Target, a MarR family transcriptional regulator from Alphaproteobacteria: MIKSTNSGWGTSSTKMSGSGTTDDVIVELMSSISRQFRSELRQASASVGGPATPVQHEMLAYVGRHPGTGIMGLAELARRDKAQVTRTISELEDLELVIRERSASDRRATRVRLSESGEAVFREVLEKRRSLAAAMLGPLRSDERDTLSAMLAKMRSALADS

Starting design, a 94-residue minibinder: MPKVEVDVEIKENGIILLHIKFIDPNGKKKSMLLAFAGGMKDEKEYEKVKEKIRKQLEKVKKRRKLSEELFEAMVKKAFEELEKAFEKILKKSQ

Computed backbone of the complex, before any changes:
């Protein structure tokens, strides 16, 4: 690999990444795709109805993907502070979209799961998310998706190490 | 007689939302959401939705210890508004 010479050579640079042209494009595409996907999912979630705020929709989805998780676990999964998660779960409980279950032996062991209405809302949002993902990834072959997944995992590991 | 308001919304994807607004025993305004997938395109599905509404409200009554009077008001109002929404669906078939 490389090296580099000026304008065309070959040697250095592959690593014109010091200049950042290819890196800039990759980062911009990741940002754009992420922003567009979130925007589309927010609109799809609104068409389903249910929770009034994006934070409530997000928390409902975490509960649906991790049934029986406690408030501390949900806060860790969502990367949000415990007070905010507690408030959002209480709001969802007031709407009858989630149910709290307490351990008889340890009152701090509160577990959260979806109600029947919460399940209905979650399933519709999940289906729309799957449709959006299928549309986004549809141009890629299966082997390309595997490669992309591995590359993204490497990038995530690099950020976690820093 | 307890005051209960119910708004029914039927989404294009077939999810049915009931927003139920009421006054709790302490005089505070409260609301809740009942949601059902699967649509309501014919009489058979309409009757299933009514059954699900009653079942879910019975669970809410037990969990929140609602009076029988408030529970019956919720069921009555929910059925009234659901029927209006169903009649609109049947008219669109023309």
């Amino acid at each position: 690999m490389i090296k580099s010479t000026n304008s065309g050579w070959g040697t250095s640079s592959t690593k014109m990444s010091g200049s950042g042209t290819t890196d800039d494009v990759i980062v911009e595409l990741m940002s754009s795709i992420s922003r567009q996907f979130r925007s589309e999912l927010r609109q799809a979630s609104a068409s389903v109805g249910g929770p009034a705020t994006p934070v409530q929709h997000e928390m409902l989805a975490y509960v649906g993907r991790h049934p029986g998780t406690g408030i501390m676990g949900l806060a860790e999964l969502a990367r949000r502070d415990k007070a905010q998660v507690t408030r959002t779960i209480s709001e969802l409980e007031d709407l009858e979209l989630v149910i709290r279950e307490r351990s008889a032996s340890d009152r701090r062991a509160t577990r959260v799961r979806l109600s029947e209405s919460g399940e209905a809302v979650f399933r519709e949002v999940l289906e729309k998310r799957r449709s959006l993902a299928a549309a986004m990834l549809g141009p890629l072959r299966s082997d390309e998706r595997d490669t992309l997944s591995a590359m993204l995992a490497k990038m995530r590991s690099a950020l976690a190490d820093s | 007689m307890p005051k209960v308001e119910v708004d029914v919304e039927i989404k294009e994807n077939g999810i049915i939302l009931l927003h139920i607004k009421f006054i709790d025993p302490n005089g505070k305004k409260k609301s809740m959401l009942l949601a059902f997938a699967g649509g309501m395109k014919d009489e058979k599905e309409y009757e299933k939705v009514k059954e699900k509404i009653r079942k879910q409200l019975e669970k809410v009554k037990k969990r929140r210890k609602l009076s029988e009077e408030l529970f019956e008001a919720m069921v009555k109002k929910a059925f009234e508004e659901l029927e209006k929404a169903f009649e609109k669906i049947l008219k669109k078939s023309q």

The target site comprises helical residues S47, V48, E93 to L95, E116, S117, A120, V121, R123 and E124, loop residues G49 to P51, E96 and L97, and strand residue I99. The binder meets it with three strands, a loop and its first helix. All structures and binding effects here are evaluated in silico, with nothing measured. Each mutant carries changes to the binder and is compared with the parent, the best design so far.

The first mutant combines L17F and A35K. Binding-wise, it is predicted to be impaired. In the parent, L17 on strand 2 rests on the target's G49, while A35 on strand 3 sits against the target's S117 and hydrogen-bonds to it through the backbone. The mutant has no reliable placement on the target, so its new contacts are unknown. A long, charged lysine may fit poorly where alanine lies so close, though either change could be responsible.

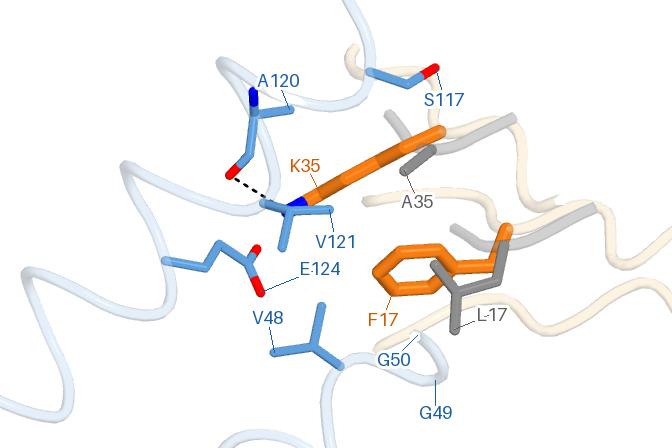
A35K and L17F near target V48, G49 and S117, with old side chains gray, new ones orange and target residues blue. Dashes in these pictures mark polar contacts in a single prediction; the text goes by what most predictions agree on, which may be fewer bonds.

F36E with K59P, versus the parent: predicted to be far weaker. F36 on strand 3 only grazes the target's A120, and K59 on helix 1 forms a salt bridge with the target's E116. No dependable complex emerges. Proline removes that charge and tends to break helices, while glutamate brings a negative charge toward an already acidic surface.

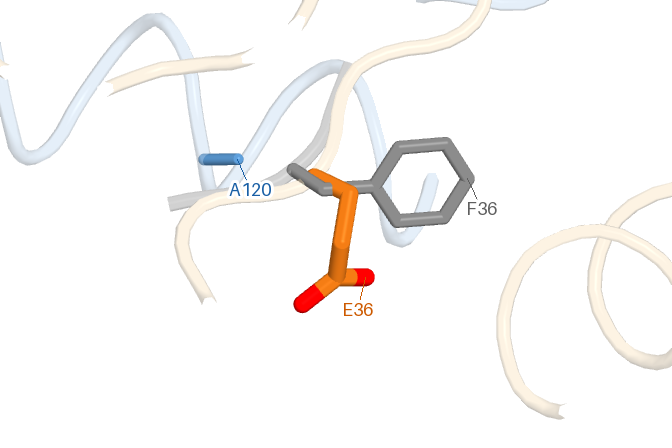
F36E overlaid on the parent's pose, beside target A120.

Together, K11I and R63V are a large predicted loss for binding. K11 on strand 1 leans on the target's V48. R63 on helix 1 pairs with the target's E96 and lies against its I99. The mutant's position is uncertain, but both changes trade a long, positive side chain for a short, branched one, and valine cannot make the salt bridge.

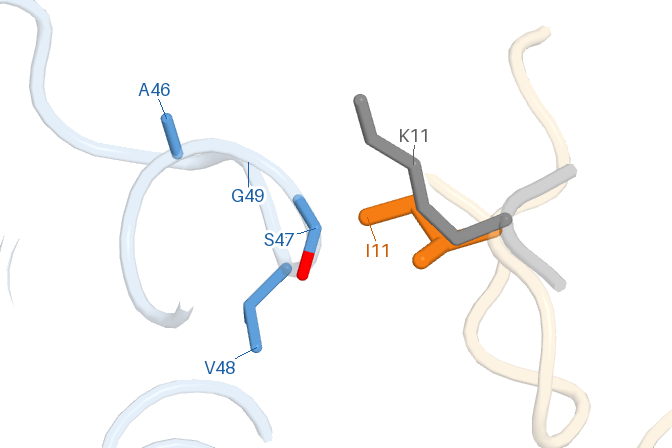
K11I overlaid on the parent's pose, near target S47, V48 and G49.

The mutant carrying L17R and R64E is computed to be severely impaired. R64 on helix 1 normally hydrogen-bonds to the backbone of the target's D94 and forms a salt bridge with its E96. With no trustworthy pose to inspect, chemistry offers two suspects: glutamate would be repelled by those acids, and arginine at 17 would put a charge on the nonpolar contact with target G49.

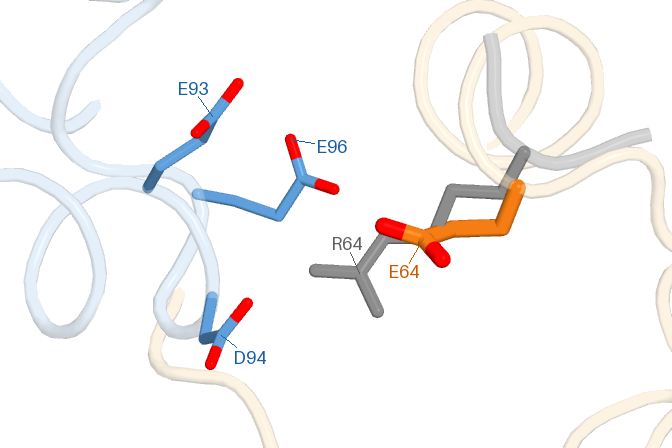
R64E overlaid on the parent's pose, facing target E93, D94 and E96.

Against the parent, M32Q with F36I and V60I is expected to bind much more weakly. M32 on strand 3 covers the target's L95 and E96, V60 on helix 1 also touches that E96, and F36 is marginal to the interface. The mutant does not dock convincingly. Polar glutamine may replace methionine's packing poorly, but the three effects cannot be separated.

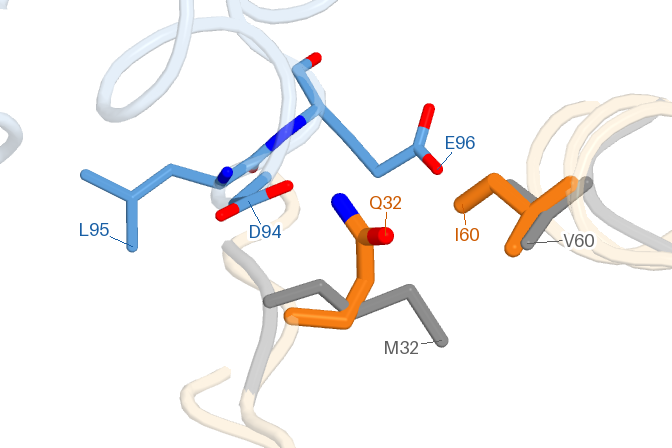
M32Q and V60I overlaid on the parent's pose, by target D94, L95 and E96.

Pairing I15W with K59L brings a heavy loss in predicted binding. I15 on strand 2 lies against the target's E124, and the much larger tryptophan may not fit there. Leucine suits a helix but gives up the salt bridge from K59 to target E116. Neither explanation can be checked, since the complex is poorly defined.

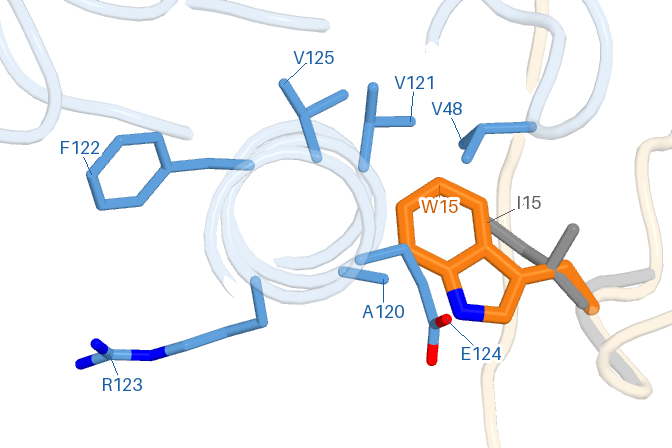
I15W overlaid on the parent's pose, near target A120, V121 and E124.

With A35I and A37H, modelled binding is impaired. Both positions are on strand 3, where A37 has no consistent contact with the target, and again no reliable pose results. This is a second setback involving a larger residue at 35, suggesting that extra bulk may disturb the backbone's close approach to target S117. The histidine could also contribute.

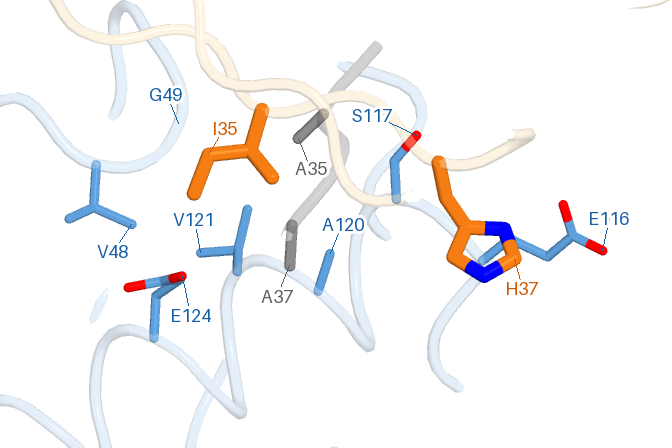
A35I and A37H, with target S117, A120 and V121.

K11E, I15V and F36L together, versus the parent: computed to be far weaker. The changes reverse the charge beside target V48, trim the side chain touching target E124, and remove the ring near target A120. Two are chemically mild, which casts some suspicion on the charge reversal, but without a credible pose this remains a guess.

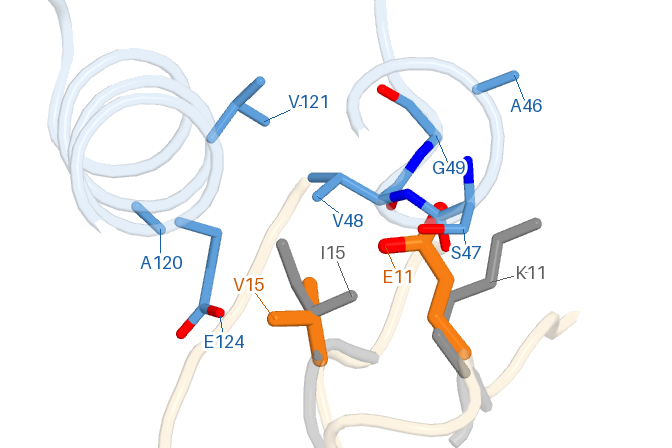
K11E and I15V overlaid on the parent's pose, near target V48, A120 and E124.

L17F with V60I is a large predicted gain for binding, and this mutant becomes the parent. Where leucine reached only the target's G49, F17 spreads across its V48, G49, G50 and V121. Glycines have no side chain, so they leave exposed backbone on which a flat ring can lie, here between two nonpolar valines. I60 keeps the contact that valine made with target E96. The new contacts point to F17, although the two changes arrive together. Both also appeared in earlier losing mutants, so a poor combination need not condemn each of its members.

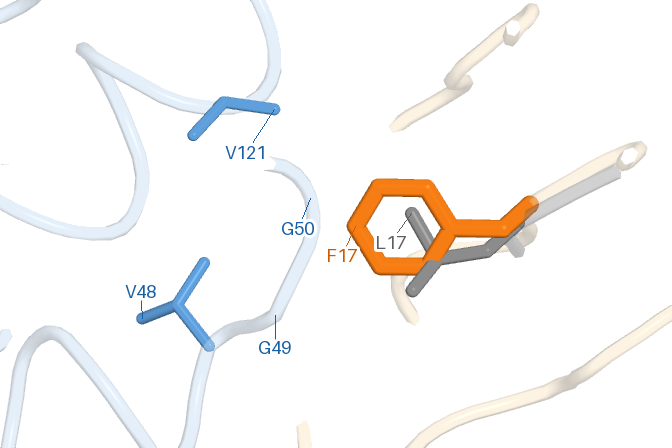
L17F with target V48, G49, G50 and V121.

Binding-wise, the mutant with G39T and Q56M is predicted to be improved, and both changes are kept. Loop position 39 has no steady contact with the target before or after. On helix 1, Q56 touched the target's E116 and hydrogen-bonded to its S117, whereas M56 only brushes them. The salt bridge from K59 to target E116 also disappears. Elsewhere, binder K11 gains hydrogen bonds to the backbone of target S47 and V48, and binder H19 settles onto target P51. Contacts at the changed positions do not explain the gain, which may reflect a small shift in how the binder sits.

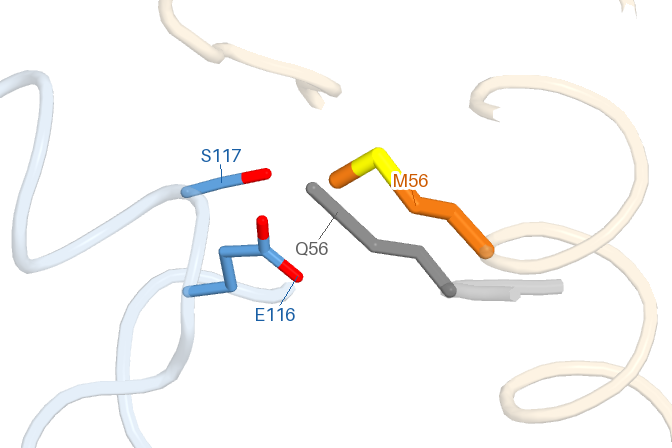
Q56M beside target E116 and S117.

Relative to this new parent, I15E with S31Q and M32I is expected to be much weaker. On strand 3, S31 skims the target's D94 and L95, and M32 rests on its E96. The mutant has no well-defined placement. The likeliest conflict is at 15, where a nonpolar contact with target E124 gives way to a like charge.

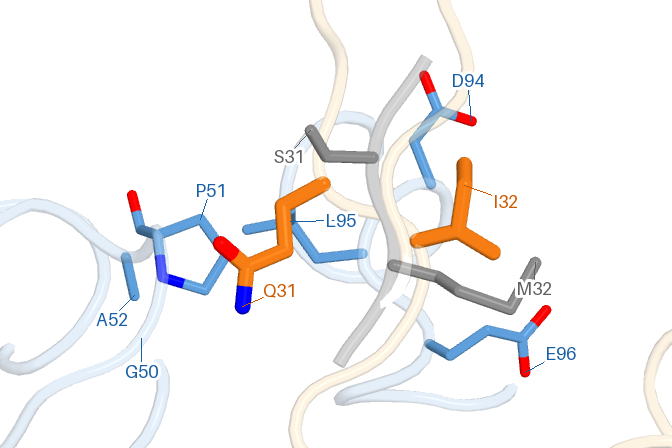
M32I and S31Q overlaid on the parent's pose, near target D94, L95 and E96.

I15E with L66W is a major loss for computed binding. L66 lies in a loop with no lasting contact with the target, and the complex is again uncertain. Two different mutants containing I15E have now fallen sharply, which supports repulsion from target E124 without isolating it.

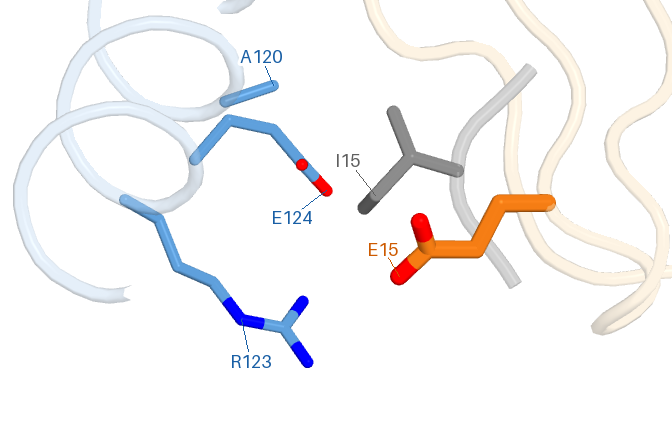
I15E overlaid on the parent's pose, near target A120, R123 and E124.

The L34A and A35L mutant is predicted to be badly impaired. L34 hardly reaches the target's S117, while A35 holds the backbone hydrogen bond to it. No convincing pose is found. Lysine, isoleucine and leucine at 35 have each been part of a loss, consistent with limited room there. Shrinking L34 might also loosen the binder's own packing.

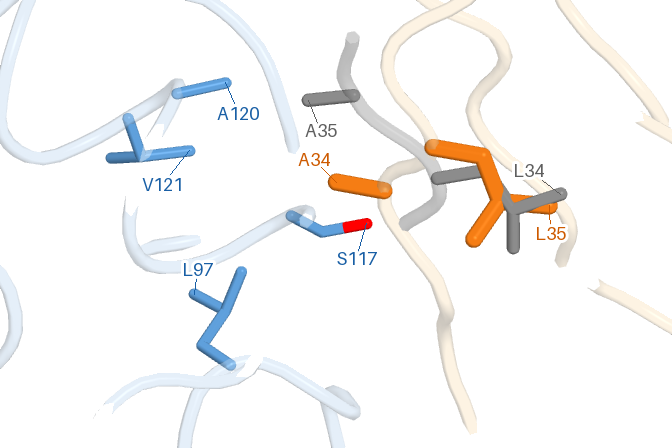
A35L and L34A overlaid on the parent's pose, near target L97, S117 and A120.

M32I, A37P and I89E together, versus the parent: stronger in the prediction, so all three are carried forward. I32 touches the target's L95 as well as E96, where the parent's methionine touched only E96, and branched isoleucine generally suits a strand. P37 just grazes target R123, as alanine did, and position 89 on helix 2 makes no steady target contact as either residue. The added packing is a plausible contributor, but credit cannot be assigned. M32I evidently can be tolerated, which shifts suspicion for its earlier loss toward I15E or S31Q.

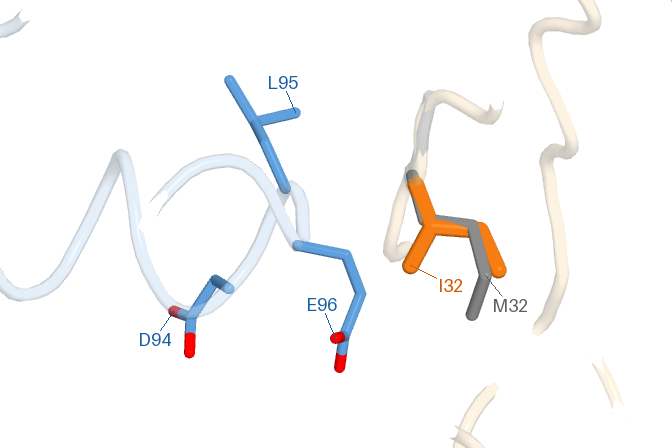
M32I with target D94, L95 and E96.

Combining F17L with R64Q is a steep loss for modelled binding. It removes the ring covering target V48 to G50 and V121, along with the charge that pairs with target E96. Glutamine could still donate a hydrogen bond to the backbone of target D94, but the pose is too uncertain to tell.

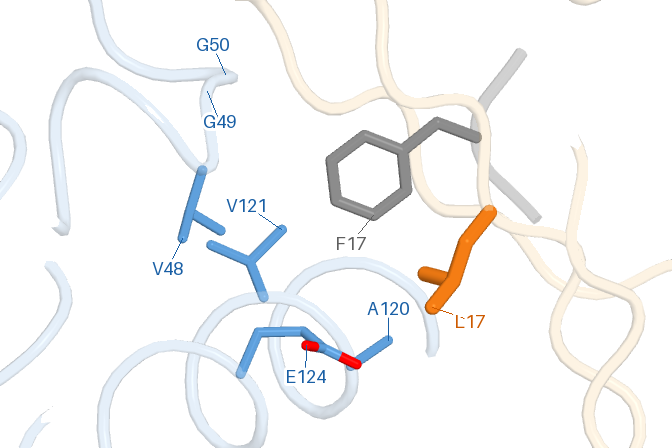
F17L overlaid on the parent's pose, near target V48, G49, G50 and V121.

Binding-wise, F17L with F36M is predicted to be impaired. Here the new contacts can be read. L17 retreats to target G49 alone, giving up V48, G50 and V121, although binder K11 now leans on that V48. M36 brushes target A120, much as phenylalanine brushed E116 and A120. The shrunken footprint at 17 is the likely cause. The loss is milder than when F17L came with R64Q, hinting that the arginine matters too.

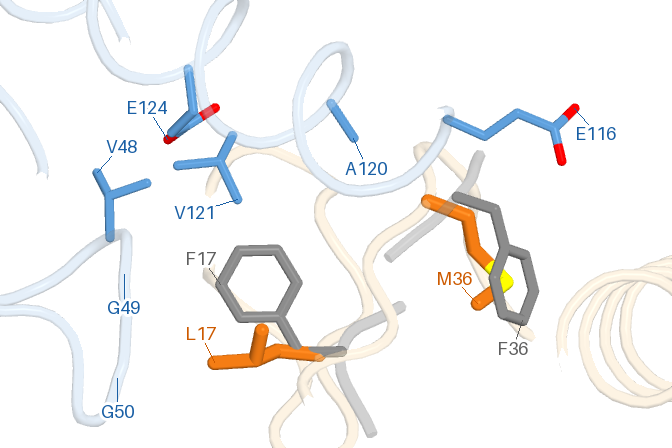
F17L and F36M, with target V48, G49, G50, A120 and V121.

Set against the parent, F17N with L34V and I60L is computed to be far weaker. Small, polar asparagine is a poor substitute for a ring on the target's valine and glycine patch. The other changes reshape the light contact with target S117 and the packing on target E96. No reliable complex is obtained, so their share is unknown.

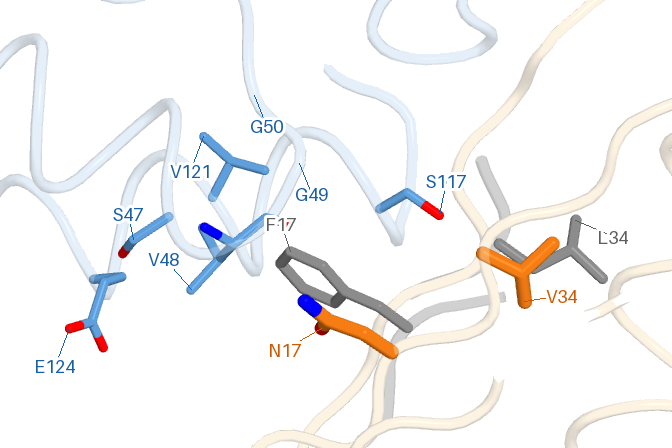
F17N and L34V overlaid on the parent's pose, near target V48, G49, S117 and V121.

The best design overall carries L17F, M32I, A37P, G39T, Q56M, V60I and I89E. It has a confidently modelled interface and is predicted to bind far better than the start.

Final design: MPKVEVDVEIKENGIIFLHIKFIDPNGKKKSILLAFPGTMKDEKEYEKVKEKIRKMLEKIKKRRKLSEELFEAMVKKAFEELEKAFEKELKKSQ

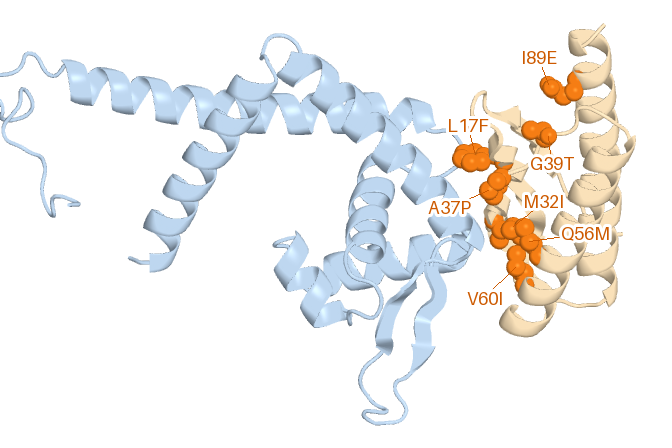
The whole final complex, with the target pale blue, the binder pale orange and side chains that differ from the start as orange spheres.

For this target, the predictions favor a flat aromatic side chain at binder position 17, covering target V48, G49, G50 and V121. This is the best-supported preference. Around it, binder K11 hydrogen-bonds to the backbone of target S47 and V48, and binder H19 rests on target P51.

They also favor a closely fitting strand 3. The backbone of binder L33 bonds to target L95 and S117, and its side chain packs against target P51 and L97. A small alanine at 35 stays close to target S117, and isoleucines at 32 and 60 supply nonpolar packing against target E96.

The target's acids are met by positive charges and hydrogen-bond donors. Binder R63 and R64 pair with target E96, and R64 also bonds to the backbone of target D94. In the final model, binder K30 pairs with target D94, binder K52 with target E116, and binder N13 hydrogen-bonds to target E124.

The predictions disfavor smaller or polar residues at 17, bulk at 35, glutamate at 11, 15 or 64, and loss of either arginine at 63 and 64. Every mutant altering I15, F36 or K59 also fared worse. Because each of these changes came with others, they are cautions drawn from combinations, and any one might behave differently alone.